The target is a putative mismatch repair protein, or possibly one domain of it. Its binding site spans a helix, neighboring strands and loops, and carries many charged side chains.

Target sequence: MEGYYEIKDKHPDYLLIFRKADFCEMYANDAAIASKVLNIDIRKQTHGHGQTLLMIRFPCNELDNHLTKLIRSGIRVALCE

The starting binder is an antibody Fv: VH: QVQLQESGPGLVKPSETLSLTCTVSGFSISDYNSHWVRQAPGKGLEWLGVINYKGTTRYNTPFTSRLTISVDTSKNQFSLKLSSVTAADTAVYYCARLRGDYFDHWGQGTLVTVSS VL: EIVLTQSPDFQSVTPKEKVTITCRASQSVDDYVHWYQQKPDQSPKLLIKHADDLESGIPSRFSGSGSGTDFTLTINSLEAEDAATYYCQQSYSYPFTFGQGTKLEIK

In silico complex, binder last:
């Protein structure tokens, strides 16, 4: 998960949503927060050599609805490619 | 109680259009992607396509010219139309809810037979 | 299109025995594989999501493992009610695809 921490350092106040083709992903504490708000199961996924992150995954065509829920909960969101 | 239920004619003539509706309750179709999956008698499951609350669709490749999925959020319903049917389209048709990226609830299924 | 190949196609099993069903993907799908149970004349029922995450309400005798291309569903002590057809499904990319199914019968 190469770019997550670099981007998070620059935007610590934002939940980051990453677009990966047809699916969106969120990681770490951002995933934990969004899992509660969106009612999407959180899980661990191993990246690289043993780096494990919490994550959630959902289709990108649900993104607008999920953004609305997050923003209405007082959460600032950044979309990343 | 999360429920999905398929409805529509169980018999369709060859070359005509198969039309089904999925009525959902216990949740809003605005919150989840809505899918159609079918199963020919004695065969496995075949994914047909998906629609989101805005009407954006994705169809499995063999069906792109014949399949139309639509949604009516005010009725909490989505529908399937499959044109130019043949006996190969005889199947049980399921609607299903996607939570995240897996199907957590399915309708009971409805058999559609294509026969003269 | 990602093809999922299950093995075996059919198995007749004695109660209390361990059953293993495999699913092999034609390319890596990370852990985006889910398992469904379908009893005769019923709709599919979710058992396991993301290869190894047991769905709430599913008995603990069911388990899953794998990542990449090779996945397994295990029933550690088969019960009569487990007679069904089992499907793996990938959500790595559209179109979503299912394995051809594995039918379990009780001796």
């Amino acid at each position: 998960m190469e770019g997550y921490y670099e981007i998070k350092d620059k935007h610590p106040d934002y939940l980051l949503i990453f677009r990966k083709a047809d699916f969106c992903e969120m990681y770490a504490n951002d995933a934990a927060i969004a899992s509660k708000v969106l009612n999407i199961d959180i899980r661990k996924q191993t990246h690289g050599h043993g780096q494990t992150l919490l994550m959630i995954r959902f289709p990108c065509n649900e993104l607008d609805n999920h953004l609305t829920k997050l923003i209405r909960s007082g959460i600032r969101v950044a979309l990343c490619e | 109680q999360v429920q999905l239920q398929e409805s529509g004619p169980g018999l369709v003539k060859p070359s005509e259009t198969l039309s089904l509706t999925c009525t959902v309750s216990g949740f809003s179709i605005s919150d989840y992607n809505s899918h159609w999956v079918r199963q020919a008698p004695g065969k496995g499951l075949e994914w047909l396509g998906v629609i989101n609350y805005k009407g954006t669709t994705r169809y499995n490749t063999p069906f792109t010219s014949r399949l139309t999925i639509s949604v009516d959020t005010s009725k909490n319903q989505f529908s399937l139309k499959l044109s130019s049917v043949t006996a190969a389209d005889t199947a049980v048709y399921y609607c299903a809810r996607l939570r995240g990226d897996y199907f957590d609830h399915w309708g009971q299924g409805t058999l559609v037979t294509v026969s003269s | 299109e990602i093809v999922l190949t299950q093995s075996p196609d059919f198995q007749s099993v004695t109660p209390k025995e361990k059953v293993t069903i495999t699913c092999r993907a034609s390319q890596s799908v990370d852990d985006y594989v889910h398992w469904y149970q379908q009893k005769p004349d019923q709709s599919p029922k979710l058992l396991i999501k993301h290869a190894d995450d047991l769905e709430s309400g599913i008995p603990s005798r069911f388990s899953g493992s794998g990542s990449g291309t090779d996945f397994t569903l295990t029933i550690n002590s088969l019960e009569a009610e487990d007679a069904a057809t089992y499907y793996c499904q990938q959500s790595y990319s559209y179109p979503f695809t299912f394995g051809q199914g594995t039918k379990l019968e009780i001796k």

Numbering runs sequentially along each chain. Binder residues are marked heavy or light, and unmarked residues belong to the target. All structures and binding changes come from a computational model, not from measurement. Each mutant is compared with the parent sequence, the best design up to that point.

Following light Y32A, in CDR-L1, predicted affinity decreases. The tyrosine hydrogen-bonds to E25 and Q45 and lies against R57, whereas alanine only grazes R57. A new salt bridge from heavy D101 to R43 apparently cannot compensate.

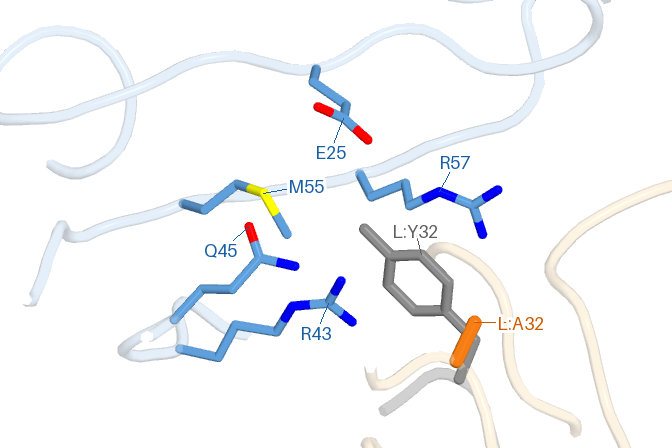
Light Y32A near target E25, Q45 and R57, with the old side chain gray, the new one orange and target residues blue. The close-ups each come from a single predicted structure, whose polar contacts are dashed; the text goes by what most predictions agree on, which may be fewer bonds.

With heavy N52E and light Y32S, the modelled complex weakens greatly. In CDR-H2, glutamate still touches N61 but lacks the amide that can donate a hydrogen bond to its backbone. Serine exchanges the tyrosine's contacts for a hydrogen bond to R43. Either swap could be responsible.

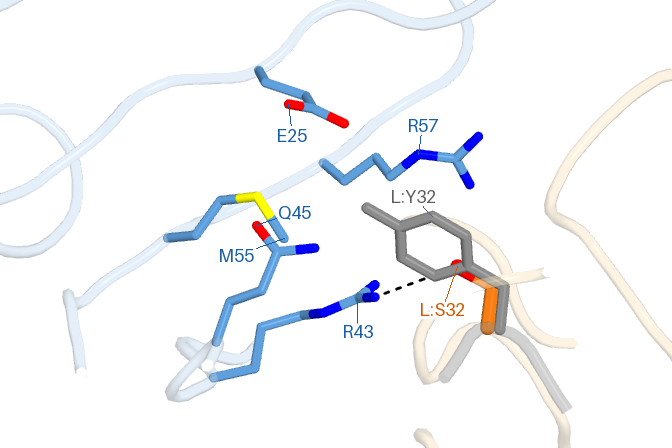
Light Y32S beside target E25, R43, Q45 and R57.

The mutant containing heavy N52L is predicted to bind more loosely. Leucine, similar in size to asparagine, rests against N61 but cannot bond to its backbone. The cost may also reflect nearby losses, as heavy S30 releases N65 and heavy D31 releases K69.

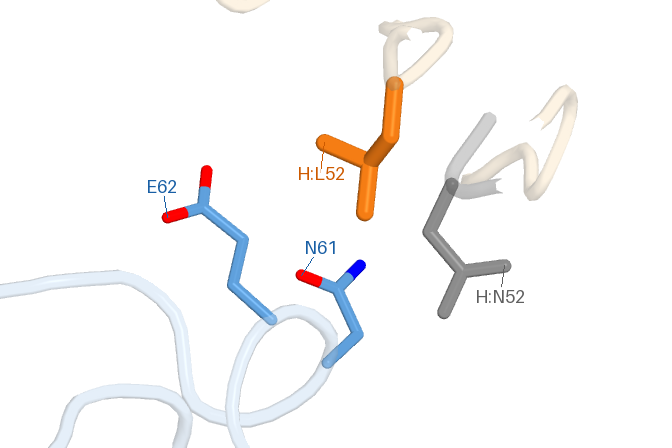
Heavy N52L beside target N61 and E62.

The computed effect of heavy N52V with light D31F is sharply reduced binding. Valine also forfeits the N61 backbone bond. Phenylalanine lies against R43, Q45 and M55, replacing aspartate's salt bridge to R43 and hydrogen bond to Q45. Nonpolar contact seems a poor substitute for these polar pairings.

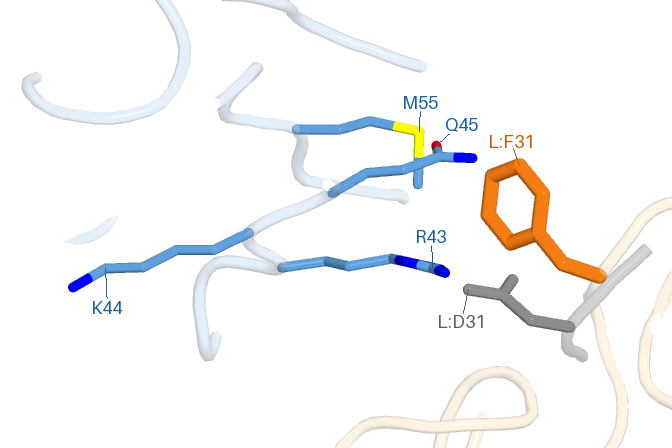
Light D31F among target R43, Q45 and M55.

For heavy N52G and R58Y with light Y32L and Y94L, predicted affinity declines steeply. The swaps remove side chains that engage N61, D22, R57 and F23, including the arginine that pairs with D22. The model cannot place this mutant reliably, so its new contacts are unknown.

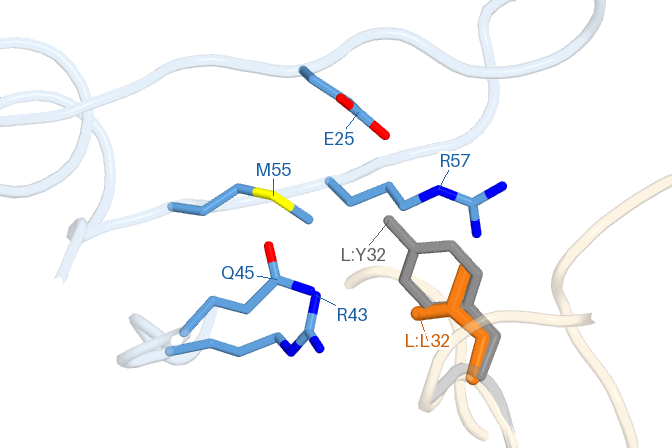
Light Y32L near target E25, Q45 and R57.

Following heavy N33Y and R99H with light K49R and Y94H, expected affinity decreases. The new tyrosine contacts P59 and E62 but drops asparagine's bond to N61. Heavy H99 hydrogen-bonds to D41 without holding N39, light R49 makes no stable contact, and light H94 keeps F23 but not D22. Losing the salt bridges to D41 plausibly contributes.

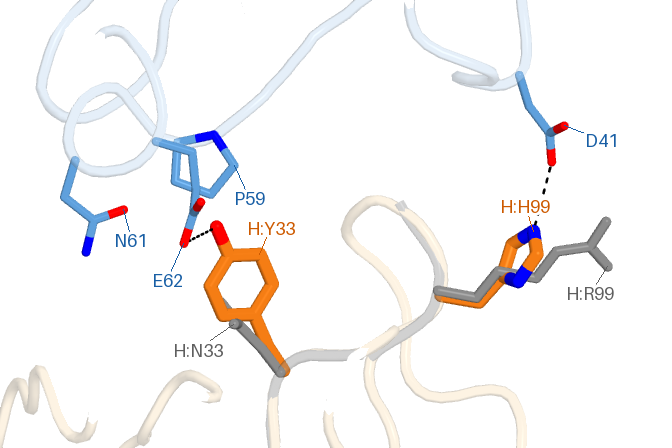
Heavy N33Y and R99H near target D41, P59 and E62, with the old binder overlaid on the new pose.

With heavy D101F and light H50P, the modelled complex weakens severely. In the parent sequence, the CDR-H3 aspartate pairs with R57 and the CDR-L2 histidine leans on R43. No dependable pose emerges, so lost charge pairing and loop distortion by proline are only possibilities.

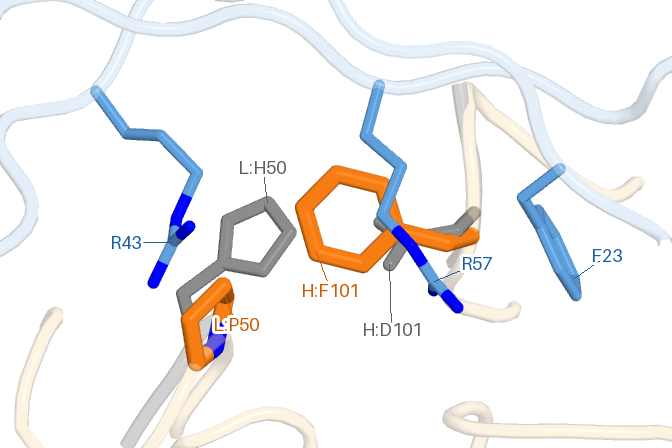
Heavy D101F and light H50P near target F23, R43 and R57.

The mutant containing heavy L98D is predicted to bind more tightly and becomes the parent sequence. Leucine in CDR-H3 touches P59, while aspartate finds no lasting partner. Elsewhere, heavy Y53 gains a hydrogen bond to N65 and heavy T56 meets N61, but CDR-H1 loses bonds to N61, N65 and K69. These exchanges do not clearly explain the gain.

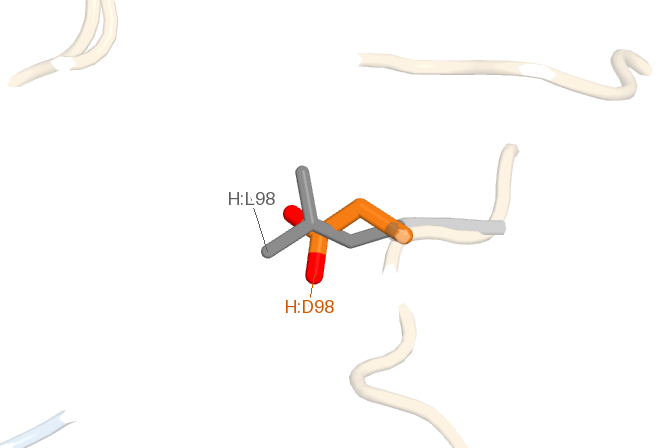
Heavy L98D, with the old binder overlaid on the new pose.

The computed effect of light H50W is reduced binding. In this parent sequence, histidine both touches R43 and hydrogen-bonds to it. Tryptophan keeps only the packing, probably because its ring nitrogen cannot accept a hydrogen bond from arginine.

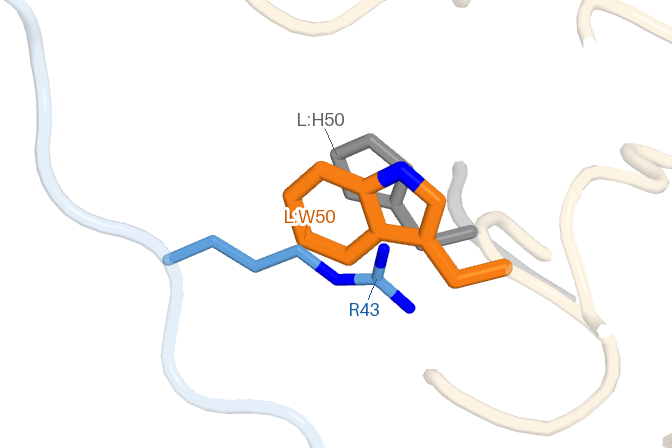
Light H50W beside target R43.

For light Y32N with light S91G, predicted affinity declines. Asparagine bonds to R43 but gives up tyrosine's contacts with E25 and R57. Glycine in CDR-L3 preserves the backbone hydrogen bond to R57, making the lost ring the likelier cause, though the swaps are not separated.

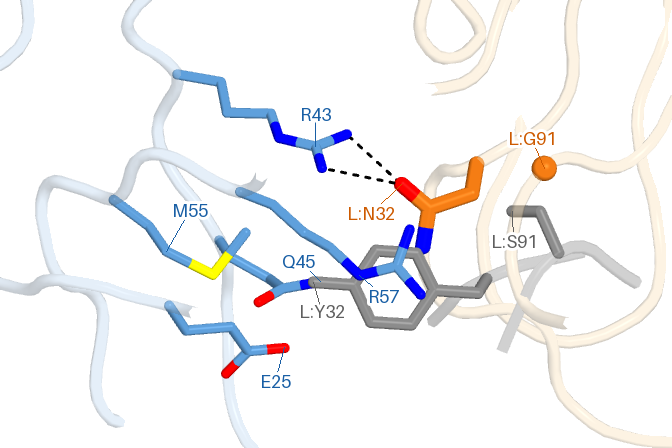
Light Y32N and S91G near target E25, R43 and R57.

Following heavy D101E and light Y92E, expected affinity decreases. The longer heavy E101 forms a salt bridge with R57, which aspartate scarcely reaches in this parent sequence, and light E92 retains the backbone bond to R57. These favorable-looking contacts leave the decline unexplained.

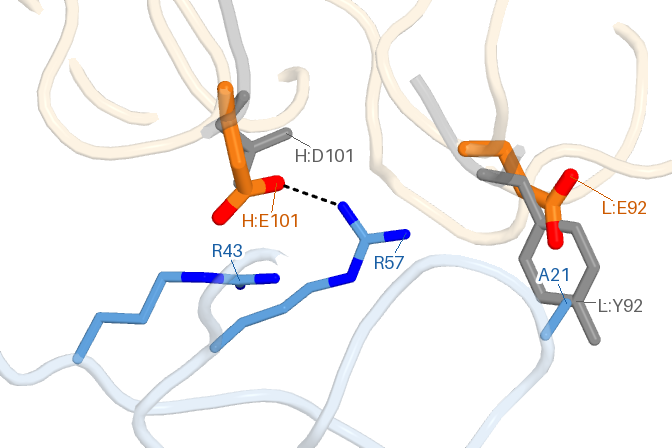
Light Y92E and heavy D101E near target R43 and R57.

Owing to light Y32S alone, the modelled complex weakens greatly. Serine bonds to R43 but abandons E25 and R57. A small hydroxyl side chain appears unable to replace the ring's broad contact.

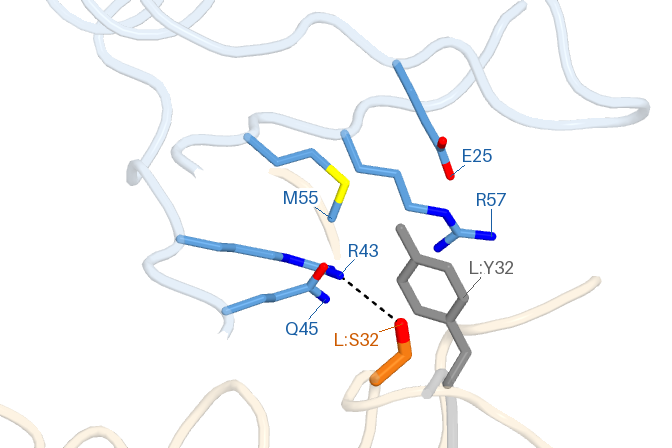
Light Y32S among target E25, R43 and R57.

The mutant containing heavy N33T and D98L with light Y32N and Y92E is predicted to bind more tightly and becomes the parent sequence. The pose shifts. In CDR-H1, threonine sits against P59 and E62 and hydrogen-bonds to E62, where asparagine had only brushed them. The restored leucine returns to P59, and heavy S30 and D31 regain N65 and K69.

Light E92 keeps the backbone bond to R57. Light N32 gives up E25 and bonds to R43, but this time it also lies against R57. Both light swaps appear in earlier unsuccessful mutants, so their value may depend on the surrounding pose, and no single swap can be credited.

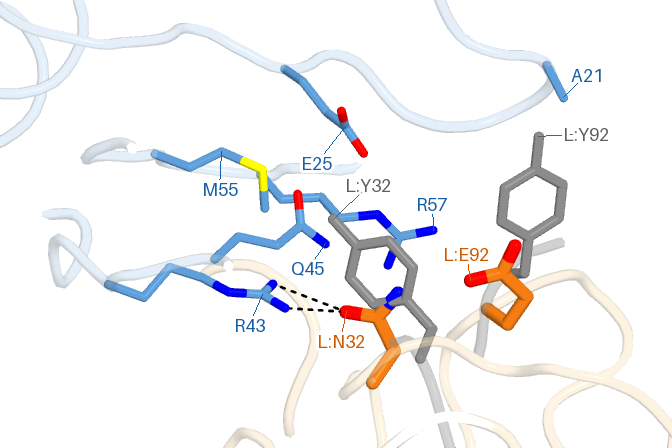
Light Y32N and Y92E near target E25, R43 and R57.

The computed effect of heavy T33L with heavy T56H is sharply reduced binding. Leucine touches P59, N61 and E62 but loses threonine's hydrogen bonds to E62. Heavy position 56 goes from a faint contact with N61 to no stable contact, so the E62 bonds seem the larger loss.

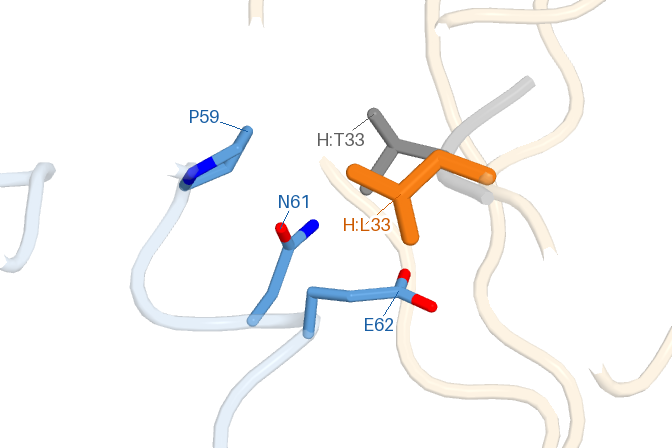
Heavy T33L beside target P59, N61 and E62.

For light D53V with light S91G, predicted affinity improves, and both swaps enter the parent sequence. Light position 53, in CDR-L2, has no stable target contact before or after, and glycine keeps the backbone bond to R57. The benefit may be indirect: light E92 gains a salt bridge to R57, heavy Y102 settles against D41, and light E55 no longer sits near the like-charged D41.

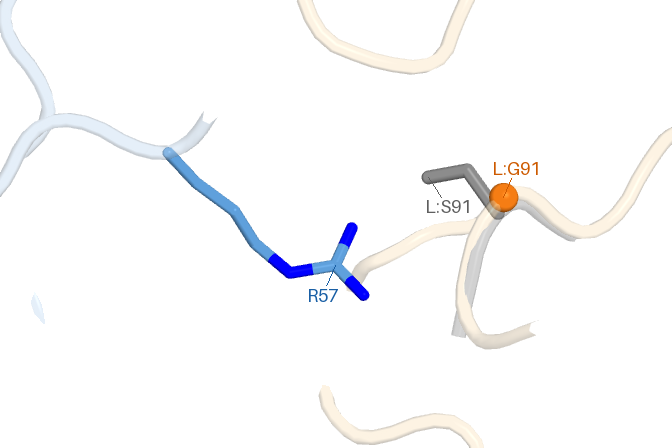
Light S91G beside target R57.

Following heavy S30T, T33S and N52D with light D30N, expected affinity decreases. Heavy T30 keeps the backbone bond to N65, and light N30 loses only a glancing contact with Q45. Serine retains the E62 bonds but, lacking threonine's methyl group, not the packing. Aspartate cannot donate a bond to the N61 backbone. These last two losses are plausible causes.

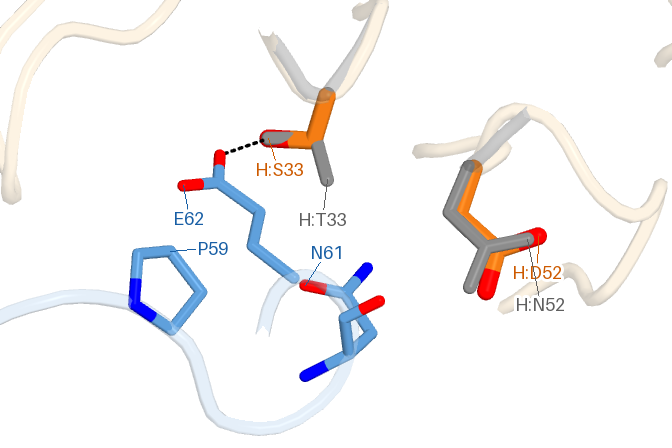
Heavy T33S and N52D near target P59, N61 and E62.

The best design carries heavy N33T and light Y32N, D53V, S91G and Y92E. Its interface is modelled with confidence, and it is predicted to bind far better than the starting Fv.

Final sequence: VH: QVQLQESGPGLVKPSETLSLTCTVSGFSISDYTSHWVRQAPGKGLEWLGVINYKGTTRYNTPFTSRLTISVDTSKNQFSLKLSSVTAADTAVYYCARLRGDYFDHWGQGTLVTVSS VL: EIVLTQSPDFQSVTPKEKVTITCRASQSVDDNVHWYQQKPDQSPKLLIKHADVLESGIPSRFSGSGSGTDFTLTINSLEAEDAATYYCQQGESYPFTFGQGTKLEIK

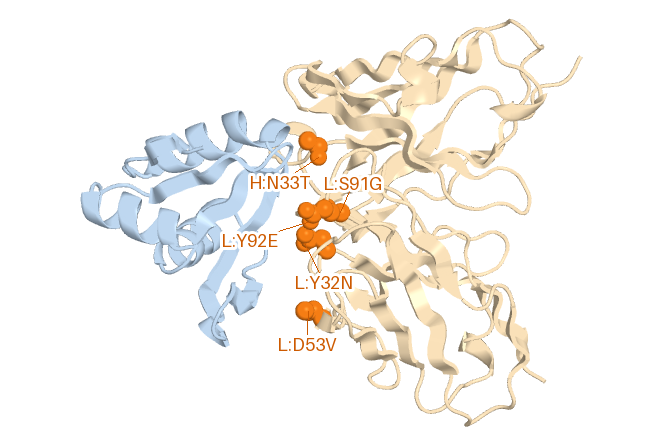
The final complex, with the target pale blue, the binder pale orange and side chains that differ from the start as orange spheres.

The predictions favor a binder that matches this target's charges and hydrogen-bonding groups. Along the helix, they favor threonine at heavy 33 to bond and pack with E62, and asparagine at heavy 52 for the N61 backbone, flanked by heavy D31 and K54 pairing with K69 and D64. The target's arginines suit acids, with light D31 facing R43, and heavy D101 and light E92 facing R57. Its acidic loops suit bases, with heavy R58 facing D22, and heavy R99 and light K49 facing D41. Heavy L98 and light F96 supply nonpolar contact with P59 and F23, although the leucine is not indispensable.

At light 32, the favored side chain lies against R57: tyrosine, or asparagine in the shifted pose. Light 91 bonds through its backbone and can be glycine. The predictions disfavor alanine or serine at light 32, tryptophan at light 50, and hydrophobic replacements for the polar side chains that bond to the target.